Side-chain recognition between a nanobody and a DUF4442 protein

The target was a DUF4442 domain-containing protein from Actinomycetes, possibly a single domain of the full protein. Its site combined strands with neighboring loops and mixed small hydrophobic side chains with charged ones.

Target sequence: MAATVPMAATLSIEFLETTAEHAVARLPDRPAYHNHVGGPHAGAMFTLAETASGAVVLAAFADRLSQAVPLAVRAEIGYRKLAMGPVTATARLGRPAADVIAELDRGERPEFPVTVAIRREDGAVTGEMSIVWTLRPNG

Starting nanobody, numbered sequentially along its chain: EVQLQASGGGLVQAGGSLRLSCAASRSLKNMEEVGWYRQAPGKQRELVASIFSDSFKIYPDSVKGRFAISRDNAENTVYLQMNSLKPEDTAVYYCNTIDVSFNDFWGQGTQVTVSS

Predicted complex (target, then binder):
């Protein structure tokens, strides 16, 4: 996963768990990613959340990747409680994968949301993302 | 708004087992994630286990293989089975949930003490 996404490798994002319905990824605490108060930069948090969302998309649609390209369409992120130290993103597929696959198999270009929660080590929610992906058919 | 009540703590010898319960005042079917955290004296609160609405589960390495989280939606309760307890597991254990709007709710803690 990290080897195929250079930005994730650059930020040393750790992929802790990936299934067809959920993905969990962690942004380590490194001074190079800090904002002006010593927490993770908002852009690094965005990258973490987007990366976690991409992991679940790749896992959920693995059997269609030769036929379609997953692409992010739009995203919204909210920053909540102050993030300090390492943070963990948990992404969840927002539609049943089978419904999305059925649309793709009918020749459509489906869209589907992924939701992501970002937590610091003590469990506080520091951010949330809603991101829409599509599967663009090849050809 | 949800209220959470954790119970089942107590004193146990190393190697023993305990089962914690977290009862919710509202249906847990609408919660994205329900989990257990712990805080030992002088330490930061840390994740122990969490379970998602589709039964996906997360455990840190320190408890993996020893602790098991489960949920009973009919009883509106989440459980933490703790086996092979160590003195390092001594802490106040808290349950937590996140609703669909990402609001988090925390219960009162229950003390677990593991003697050597």
């Amino acid at each position: 996963m990290a080897a195929t996404v250079p930005m994730a490798a650059t930020l040393s994002i750790e992929f802790l768990e990936t299934t067809a319905e959920h993905a969990v990824a962690r942004l380590p605490d490194r001074p190079a990613y800090h904002n002006h108060v010593g927490g993770p930069h908002a852009g690094a948090m965005f990258t973490l959340a987007e990366t976690a969302s991409g992991a679940v998309v790749l896992a959920a649609f693995a059997d269609r990747l030769s036929q379609a390209v997953p692409l992010a369409v739009r995203a919204e992120i909210g920053y909540r409680k102050l993030a300090m130290g390492p943070v963990t993103a948990t992404a969840r597929l927002g539609r049943p994968a089978a419904d999305v696959i059925a649309e793709l198999d009918r020749g459509e270009r489906p869209e589907f949301p992924v939701t992501v929660a970002i937590r610091r080590e003590d469990g506080a929610v520091t951010g949330e993302m809603s991101i829409v992906w599509t599967l663009r058919p090849n050809g | 708004e949800v209220q959470l009540q954790a119970s089942g703590g107590g004193l146990v010898q190393a190697g023993g087992s305990l089962r914690l319960s977290c009862a919710a005042s509202r249906s847990l079917k609408n919660m994205e994630e329900v989990g257990w955290y712990r805080q030992a004296p002088g330490k930061q609160r840390e994740l122990v286990a969490s379970i998602f609405s589709d039964s996906f589960k997360i455990y840190p390495d320190s408890v993996k293989g020893r602790f098991a989280i489960s949920r009973d939606n009919a009883e509106n309760t989440v459980y933490l089975q703790m086996n092979s307890l160590k003195p390092e597991d001594t802490a106040v254990y808290y349950c937590n949930t996140i609703d669909v709007s990402f609001n988090d709710f925390w219960g009162q803690g229950t003390q677990v003490t593991v003697s050597s």

All structures and binding outcomes here were predictions, with no measured affinities behind them. Each variant was made from the incumbent, the best design to that point, and compared with it. Mutations always refer to the nanobody.

1. F56N/D104Q changed Phe56 in CDR2, which lay against target Glu17, Thr19 and His22, and Asp104 in CDR3, which formed a salt bridge with target Lys81 and touched Val125. Checked in silico, the variant looked like a weaker binder and was dropped. It yielded no reliable pose. Losing the ring's surface or the charge pair may have been responsible.

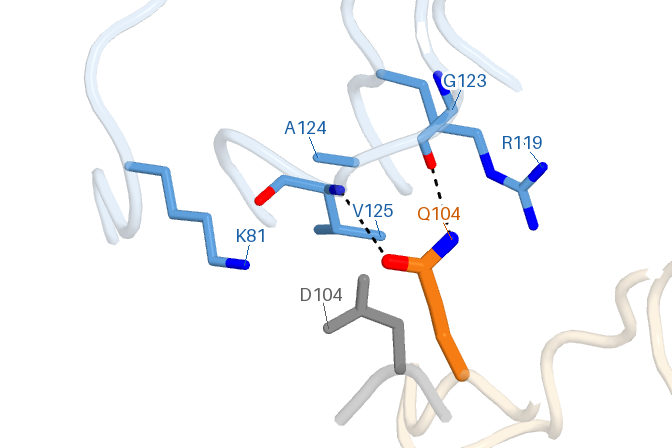
D104Q near target Lys81 and Val125, with the old side chain gray, the new one orange and target residues blue. Throughout, dashed lines are the polar contacts of just the one model drawn; the text counts only contacts that most of the models share.

2. I98L altered a CDR3 residue resting on target Arg119 and Val125. Predicted affinity improved, and this became the incumbent. Leu98 kept only the Arg119 contact. Elsewhere, nanobody Leu47 gained a backbone hydrogen bond with target Glu121, while Tyr37 and Phe102 lost their bonds to target Arg119 and Arg80. Leucine, branching farther from the backbone, may have fitted better along the arginine's aliphatic stem.

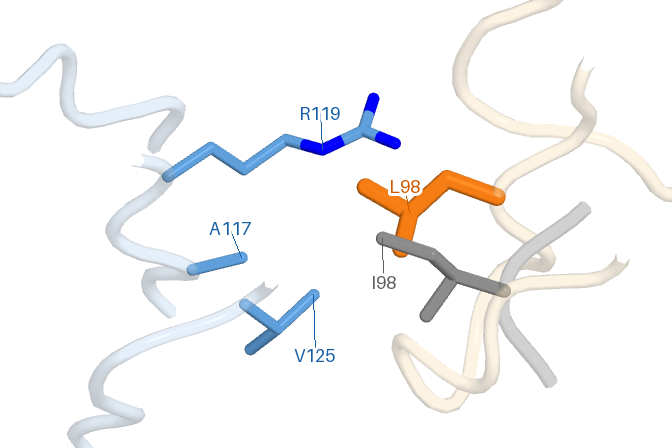
I98L beside target Ala117, Arg119 and Val125.

3. I58L/F102I replaced Ile58 in CDR2, which grazed target Leu16 and Val24, and Phe102 in CDR3, which covered target Thr115, Val116 and Ala117. Its computed binding was judged better, and both mutations were kept. Leu58 settled against Leu16, while Ile102 touched Ala117 and Glu128 and made a backbone hydrogen bond to target Arg80. Either aliphatic side chain could have improved the fit.

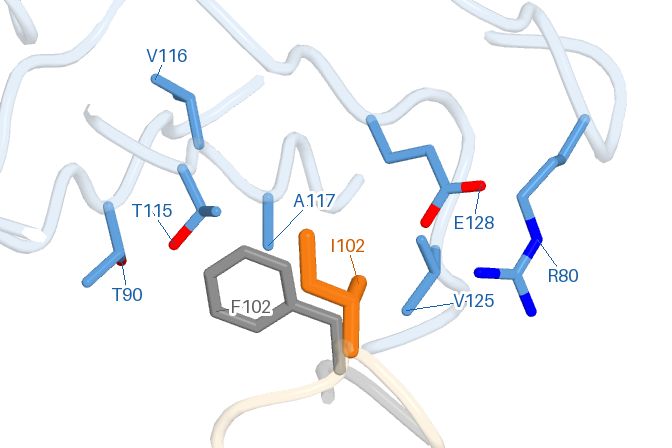
F102I among target Arg80, Thr115, Ala117 and Glu128.

4. I102W/D104E enlarged Ile102, with its contacts to target Arg80, Ala117 and Glu128, and Asp104, which now touched only target Val125. In silico, this looked like a major downgrade and was discarded. Trp102 spread over target Thr90, Arg92 and residues 115 to 117 but lost the Arg80 bond, and Glu104 paired with target Lys81. Despite these new contacts, the bulky indole may have displaced CDR3, although it was not tested alone.

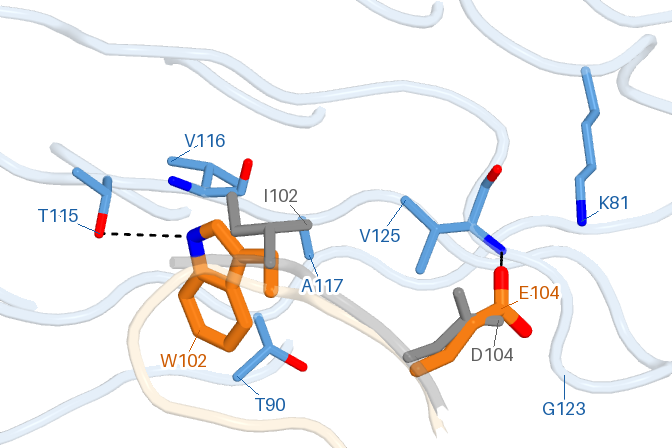
I102W/D104E with target Lys81, Thr90, Thr115 and Val125.

5. F52L/F56A/N96Q removed two CDR2 rings, Phe52 on target Val24 and Thr90 and Phe56 on target Glu17, and lengthened CDR3 Asn96, which hydrogen-bonded to target Arg119. Modelled affinity worsened, so the incumbent stayed. Leu52 shifted to target His22, Ala56 still touched Glu17, and Gln96 kept its bond while adding one to the target Gly123 backbone. Reduced cover of Val24 and Thr90 was one plausible cause.

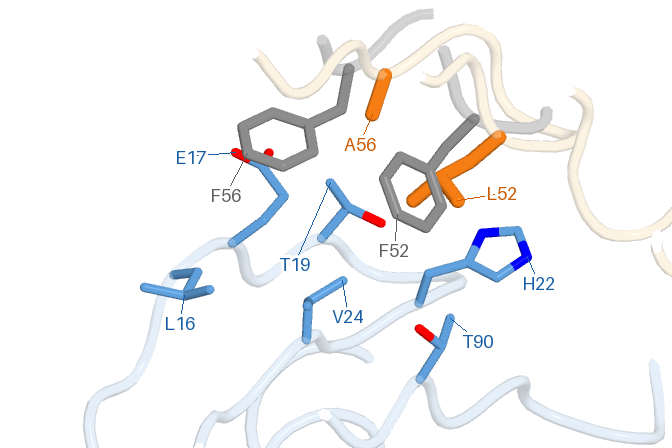
F52L/F56A near target Glu17, His22, Val24 and Thr90.

6. K29S/F56S/K57T exchanged Phe56, still on target Glu17, and two lysines, in CDR1 and CDR2, that had no steady target contact. Its binding was predicted to be better, and all three mutations went forward. Ser56 hydrogen-bonded to target His22, Thr57 brushed Glu17, and Ser29 remained uninvolved. Nanobody Asp54 gained a bond to target Thr19, and Tyr37 recovered its bond to Arg119. A small hydroxyl plausibly suited this polar patch, though its contribution was not isolated.

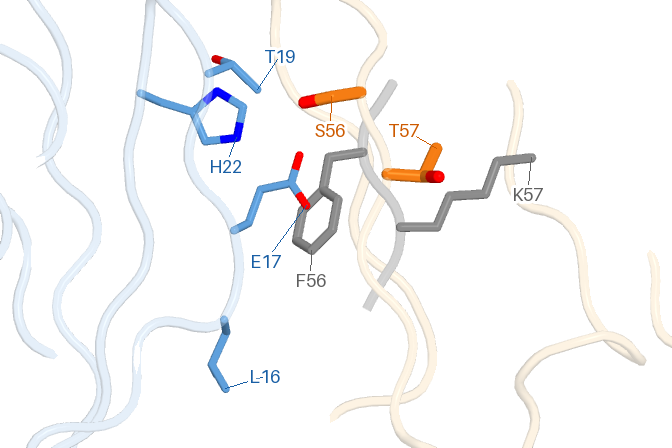
F56S/K57T beside target Glu17, Thr19 and His22.

7. E32S/V34M changed two CDR1 residues: Glu32, which lay against target Arg92 in a salt bridge, and Val34, which had no lasting target contact. The calculation suggested an upgrade, making this the incumbent. Ser32 only skimmed Arg92, and Met34 stayed out of the interface. The contacts did not explain the gain, but the salt bridge was evidently dispensable here.

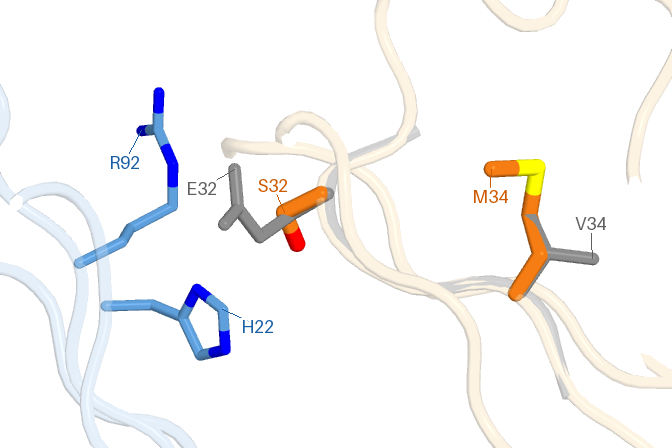
E32S/V34M with target His22 and Arg92.

8. I102G removed the side chain that met target Ala117 and Glu128, at the position whose backbone bonded to Arg80. Predicted affinity fell sharply, and isoleucine was retained. Gly102 preserved the backbone bond but lost both packing contacts. The bond alone thus seemed insufficient, and glycine may also have loosened the loop.

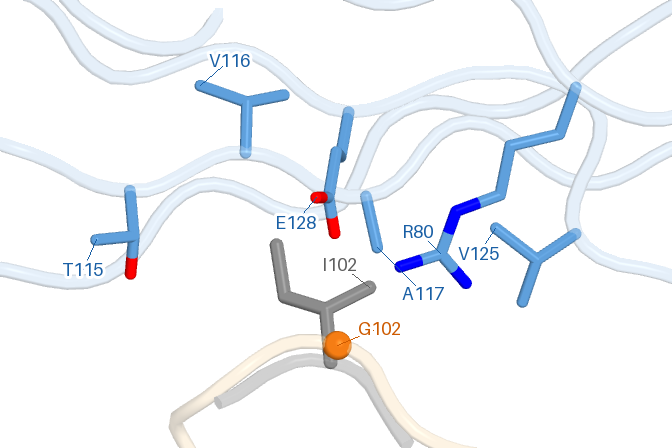
I102G near target Arg80, Ala117 and Glu128.

9. F52Y/D104T added a hydroxyl to Phe52, now seated on target His22 and Val24, and neutralized Asp104 beside target Val125. Its computed binding was judged far worse, and it was rejected. No dependable pose emerged. The hydroxyl may have crowded the seat, or the aspartate may have mattered more than its modest contact implied.

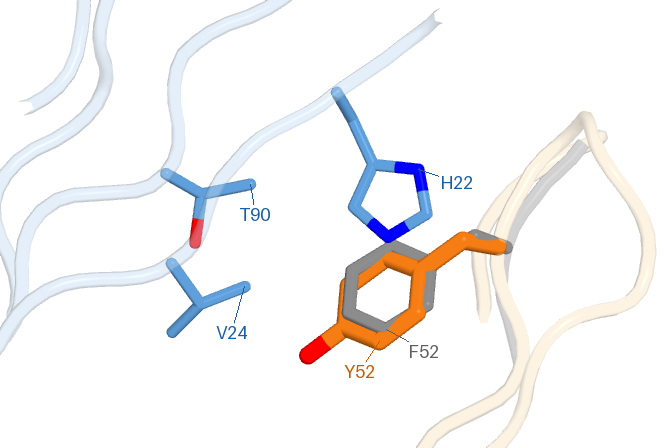
F52Y laid onto the earlier design's pose, with target His22, Val24 and Thr90.

10. S32A took the hydroxyl from a residue that only skimmed target Arg92. In silico, the change looked like a wash, and serine stayed. Ala32 made the same marginal contact, suggesting that the hydroxyl contributed little. Nanobody Leu58 slipped off target Val24 without evident cost.

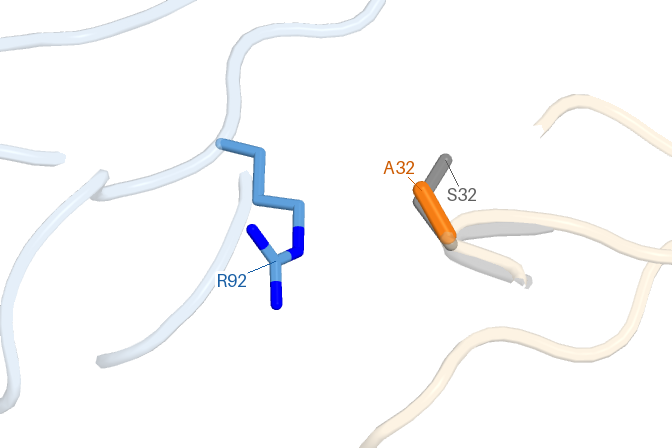
S32A beside target Arg92.

11. L98G stripped away the leucine side chain lying on target Arg119. Expected affinity worsened greatly, leaving the incumbent in place. The variant could not be positioned with confidence. Glycine probably left a gap beside the arginine and made CDR3 more flexible.

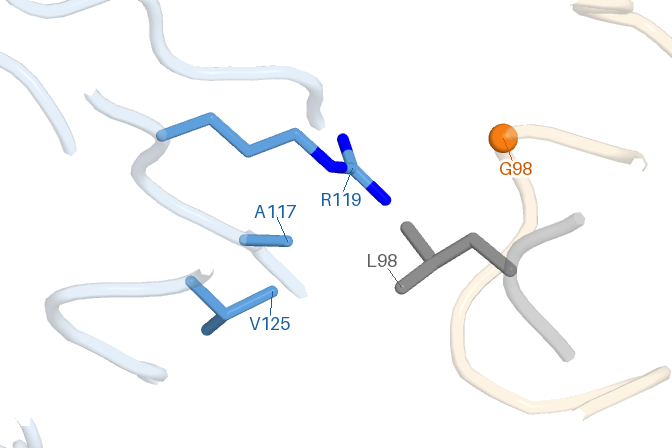
L98G near target Ala117, Arg119 and Val125.

12. S53Y/L98V enlarged Ser53 in CDR2, which lightly touched target Glu21, and shortened Leu98 on target Arg119. Its modelled binding was judged worse, and neither mutation was kept. Tyr53 reached Glu21 and target Arg92, but Val98 hardly met Arg119. Valine's shorter reach was a likely cause, consistent with the glycine result, although tyrosine could have contributed.

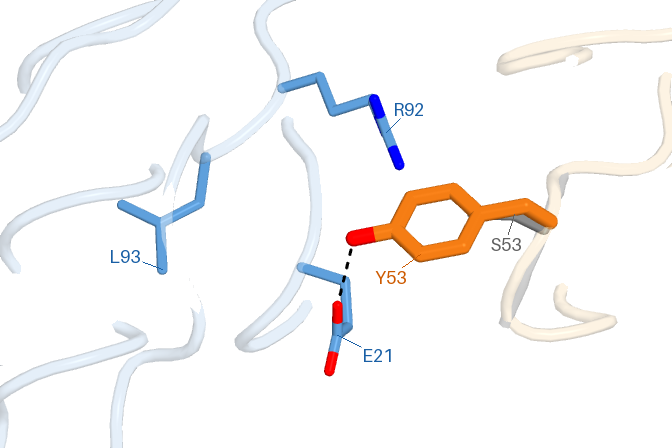
S53Y with target Glu21, Arg92 and Leu93.

13. V100F/D104N altered two CDR3 residues, Val100 on target Arg92 and Asp104 on target Val125. The calculation indicated a large downgrade, and the variant was set aside. Both contacts persisted, and Asn104 added hydrogen bonds to target Arg119 and the Gly123 backbone. The contacts offered no clear explanation; added bulk or lost charge could have been responsible.

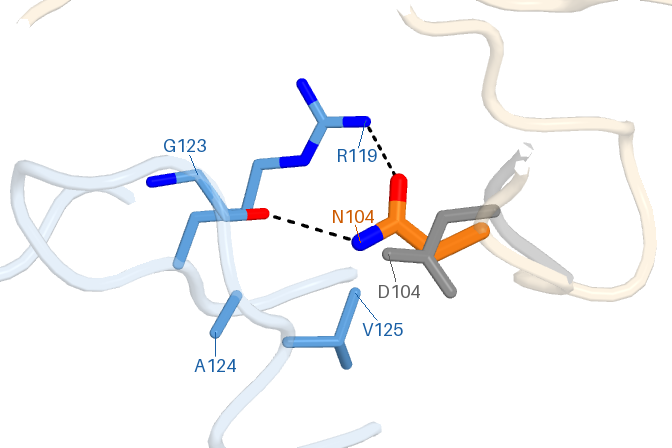
D104N among target Arg119, Gly123 and Val125.

14. F52H put an imidazole in place of the phenyl ring on target His22 and Val24. Predicted affinity dropped steeply, so Phe52 stayed. No trustworthy complex was obtained. A smaller, more polar ring was presumably a poor partner for the valine, suggesting that aromaticity alone was not enough.

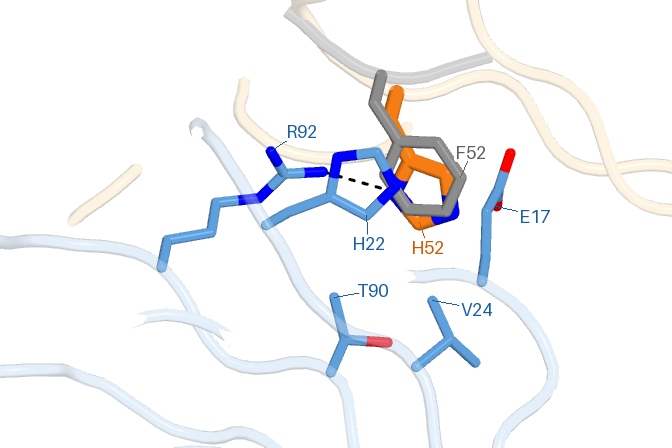
F52H near target His22, Val24 and Thr90.

15. E33Q/L58K neutralized Glu33 in CDR1, which grazed target Thr90 and Arg119, and placed a charge at Leu58, which rested on target Leu16 and Val24. Its binding was predicted to be far worse, and it was not adopted. The pose was uncertain. Lysine against hydrophobic residues, or the loss of an acid near the arginine, could each have been costly.

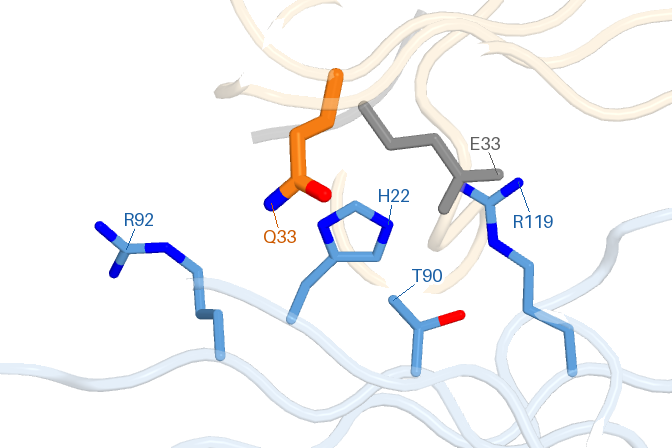
E33Q laid onto the earlier design's pose, with target Thr90, Arg92 and Arg119.

16. F52L, this time alone, replaced the ring on target His22 and Val24 with a branched aliphatic group. Checked in silico, it looked like a much weaker binder, and the incumbent stood. No convincing pose was found. Hydrophobicity without the flat ring appeared inadequate, in keeping with the decline in variant 5.

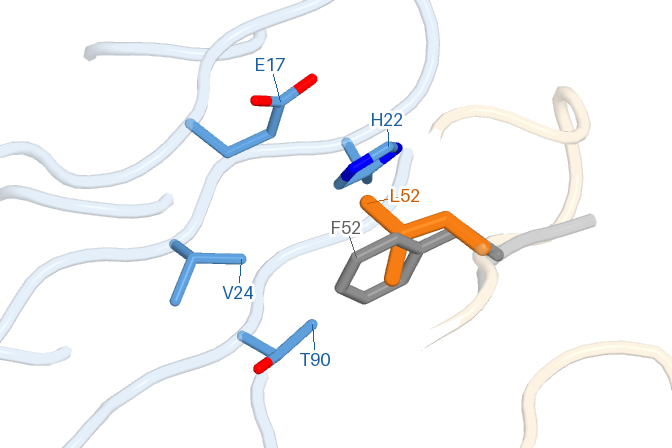
F52L laid onto the earlier design's pose, with target His22, Val24 and Thr90.

17. F52E/L98Y replaced Phe52, on target His22 and Val24, with an acid, and Leu98, on target Arg119, with a large aromatic residue. Computed affinity worsened greatly, and both mutations were discarded. The binding mode remained unresolved. Glutamate probably suited the valine poorly and tyrosine may have crowded the arginine, but the effects could not be separated.

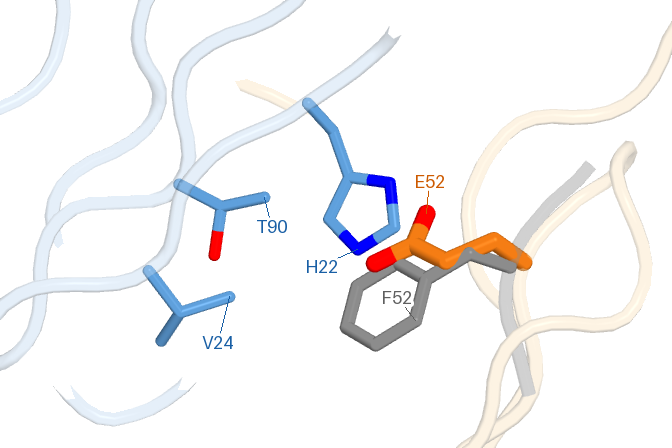
F52E laid onto the earlier design's pose, with target His22, Val24 and Thr90.

The best design overall was variant 7, carrying K29S/E32S/V34M/F56S/K57T/I58L/I98L/F102I. It was predicted to bind far better than the starting nanobody, with a confidently modelled interface.

Final sequence: EVQLQASGGGLVQAGGSLRLSCAASRSLSNMSEMGWYRQAPGKQRELVASIFSDSSTLYPDSVKGRFAISRDNAENTVYLQMNSLKPEDTAVYYCNTLDVSINDFWGQGTQVTVSS

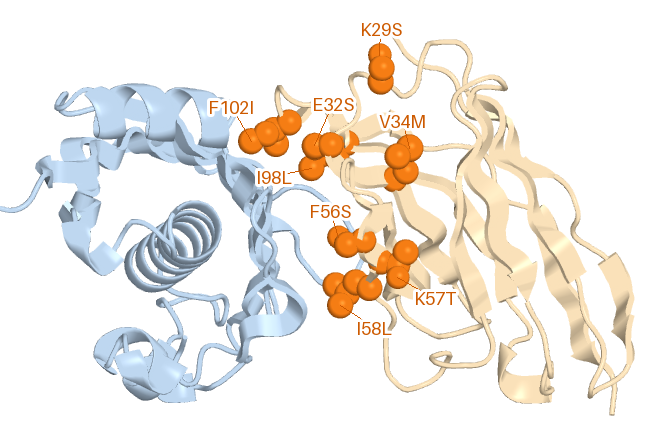
The final complex, with the target pale blue, the nanobody pale orange and side chains that differ from the start as orange spheres.

The predictions favored a few closely fitted hydrophobic side chains on the nanobody: phenylalanine at 52 on target His22 and Val24, leucine at 98 along target Arg119, and isoleucine at 102 against target Ala117 and Glu128, with its backbone bonded to Arg80. Leucine at 58, on target Leu16 and Val24, and serine at 56, bonded to His22, were also favored, though only in combination with other mutations. Position 32 accepted serine or alanine about equally.

Polar contacts surrounded these positions. Nanobody Asp54 bonded to target Thr19 and His22, and Asn96 and framework Tyr37 bonded to target Arg119. Framework Gln44, Arg45 and Trp106 held the target loop from Glu121 to Gly123, although no framework contact was tested by mutation.

The predictions argued against replacing Phe52 or putting glycine at 98 or 102. Less certainly, since these mutations never came alone, they disfavored replacing Asp104, placing lysine at 58, or introducing large aromatics at 98, 100 or 102. Extra salt bridges and hydrogen bonds did not reliably improve predicted binding; side chains of fitting size and shape appeared to matter more.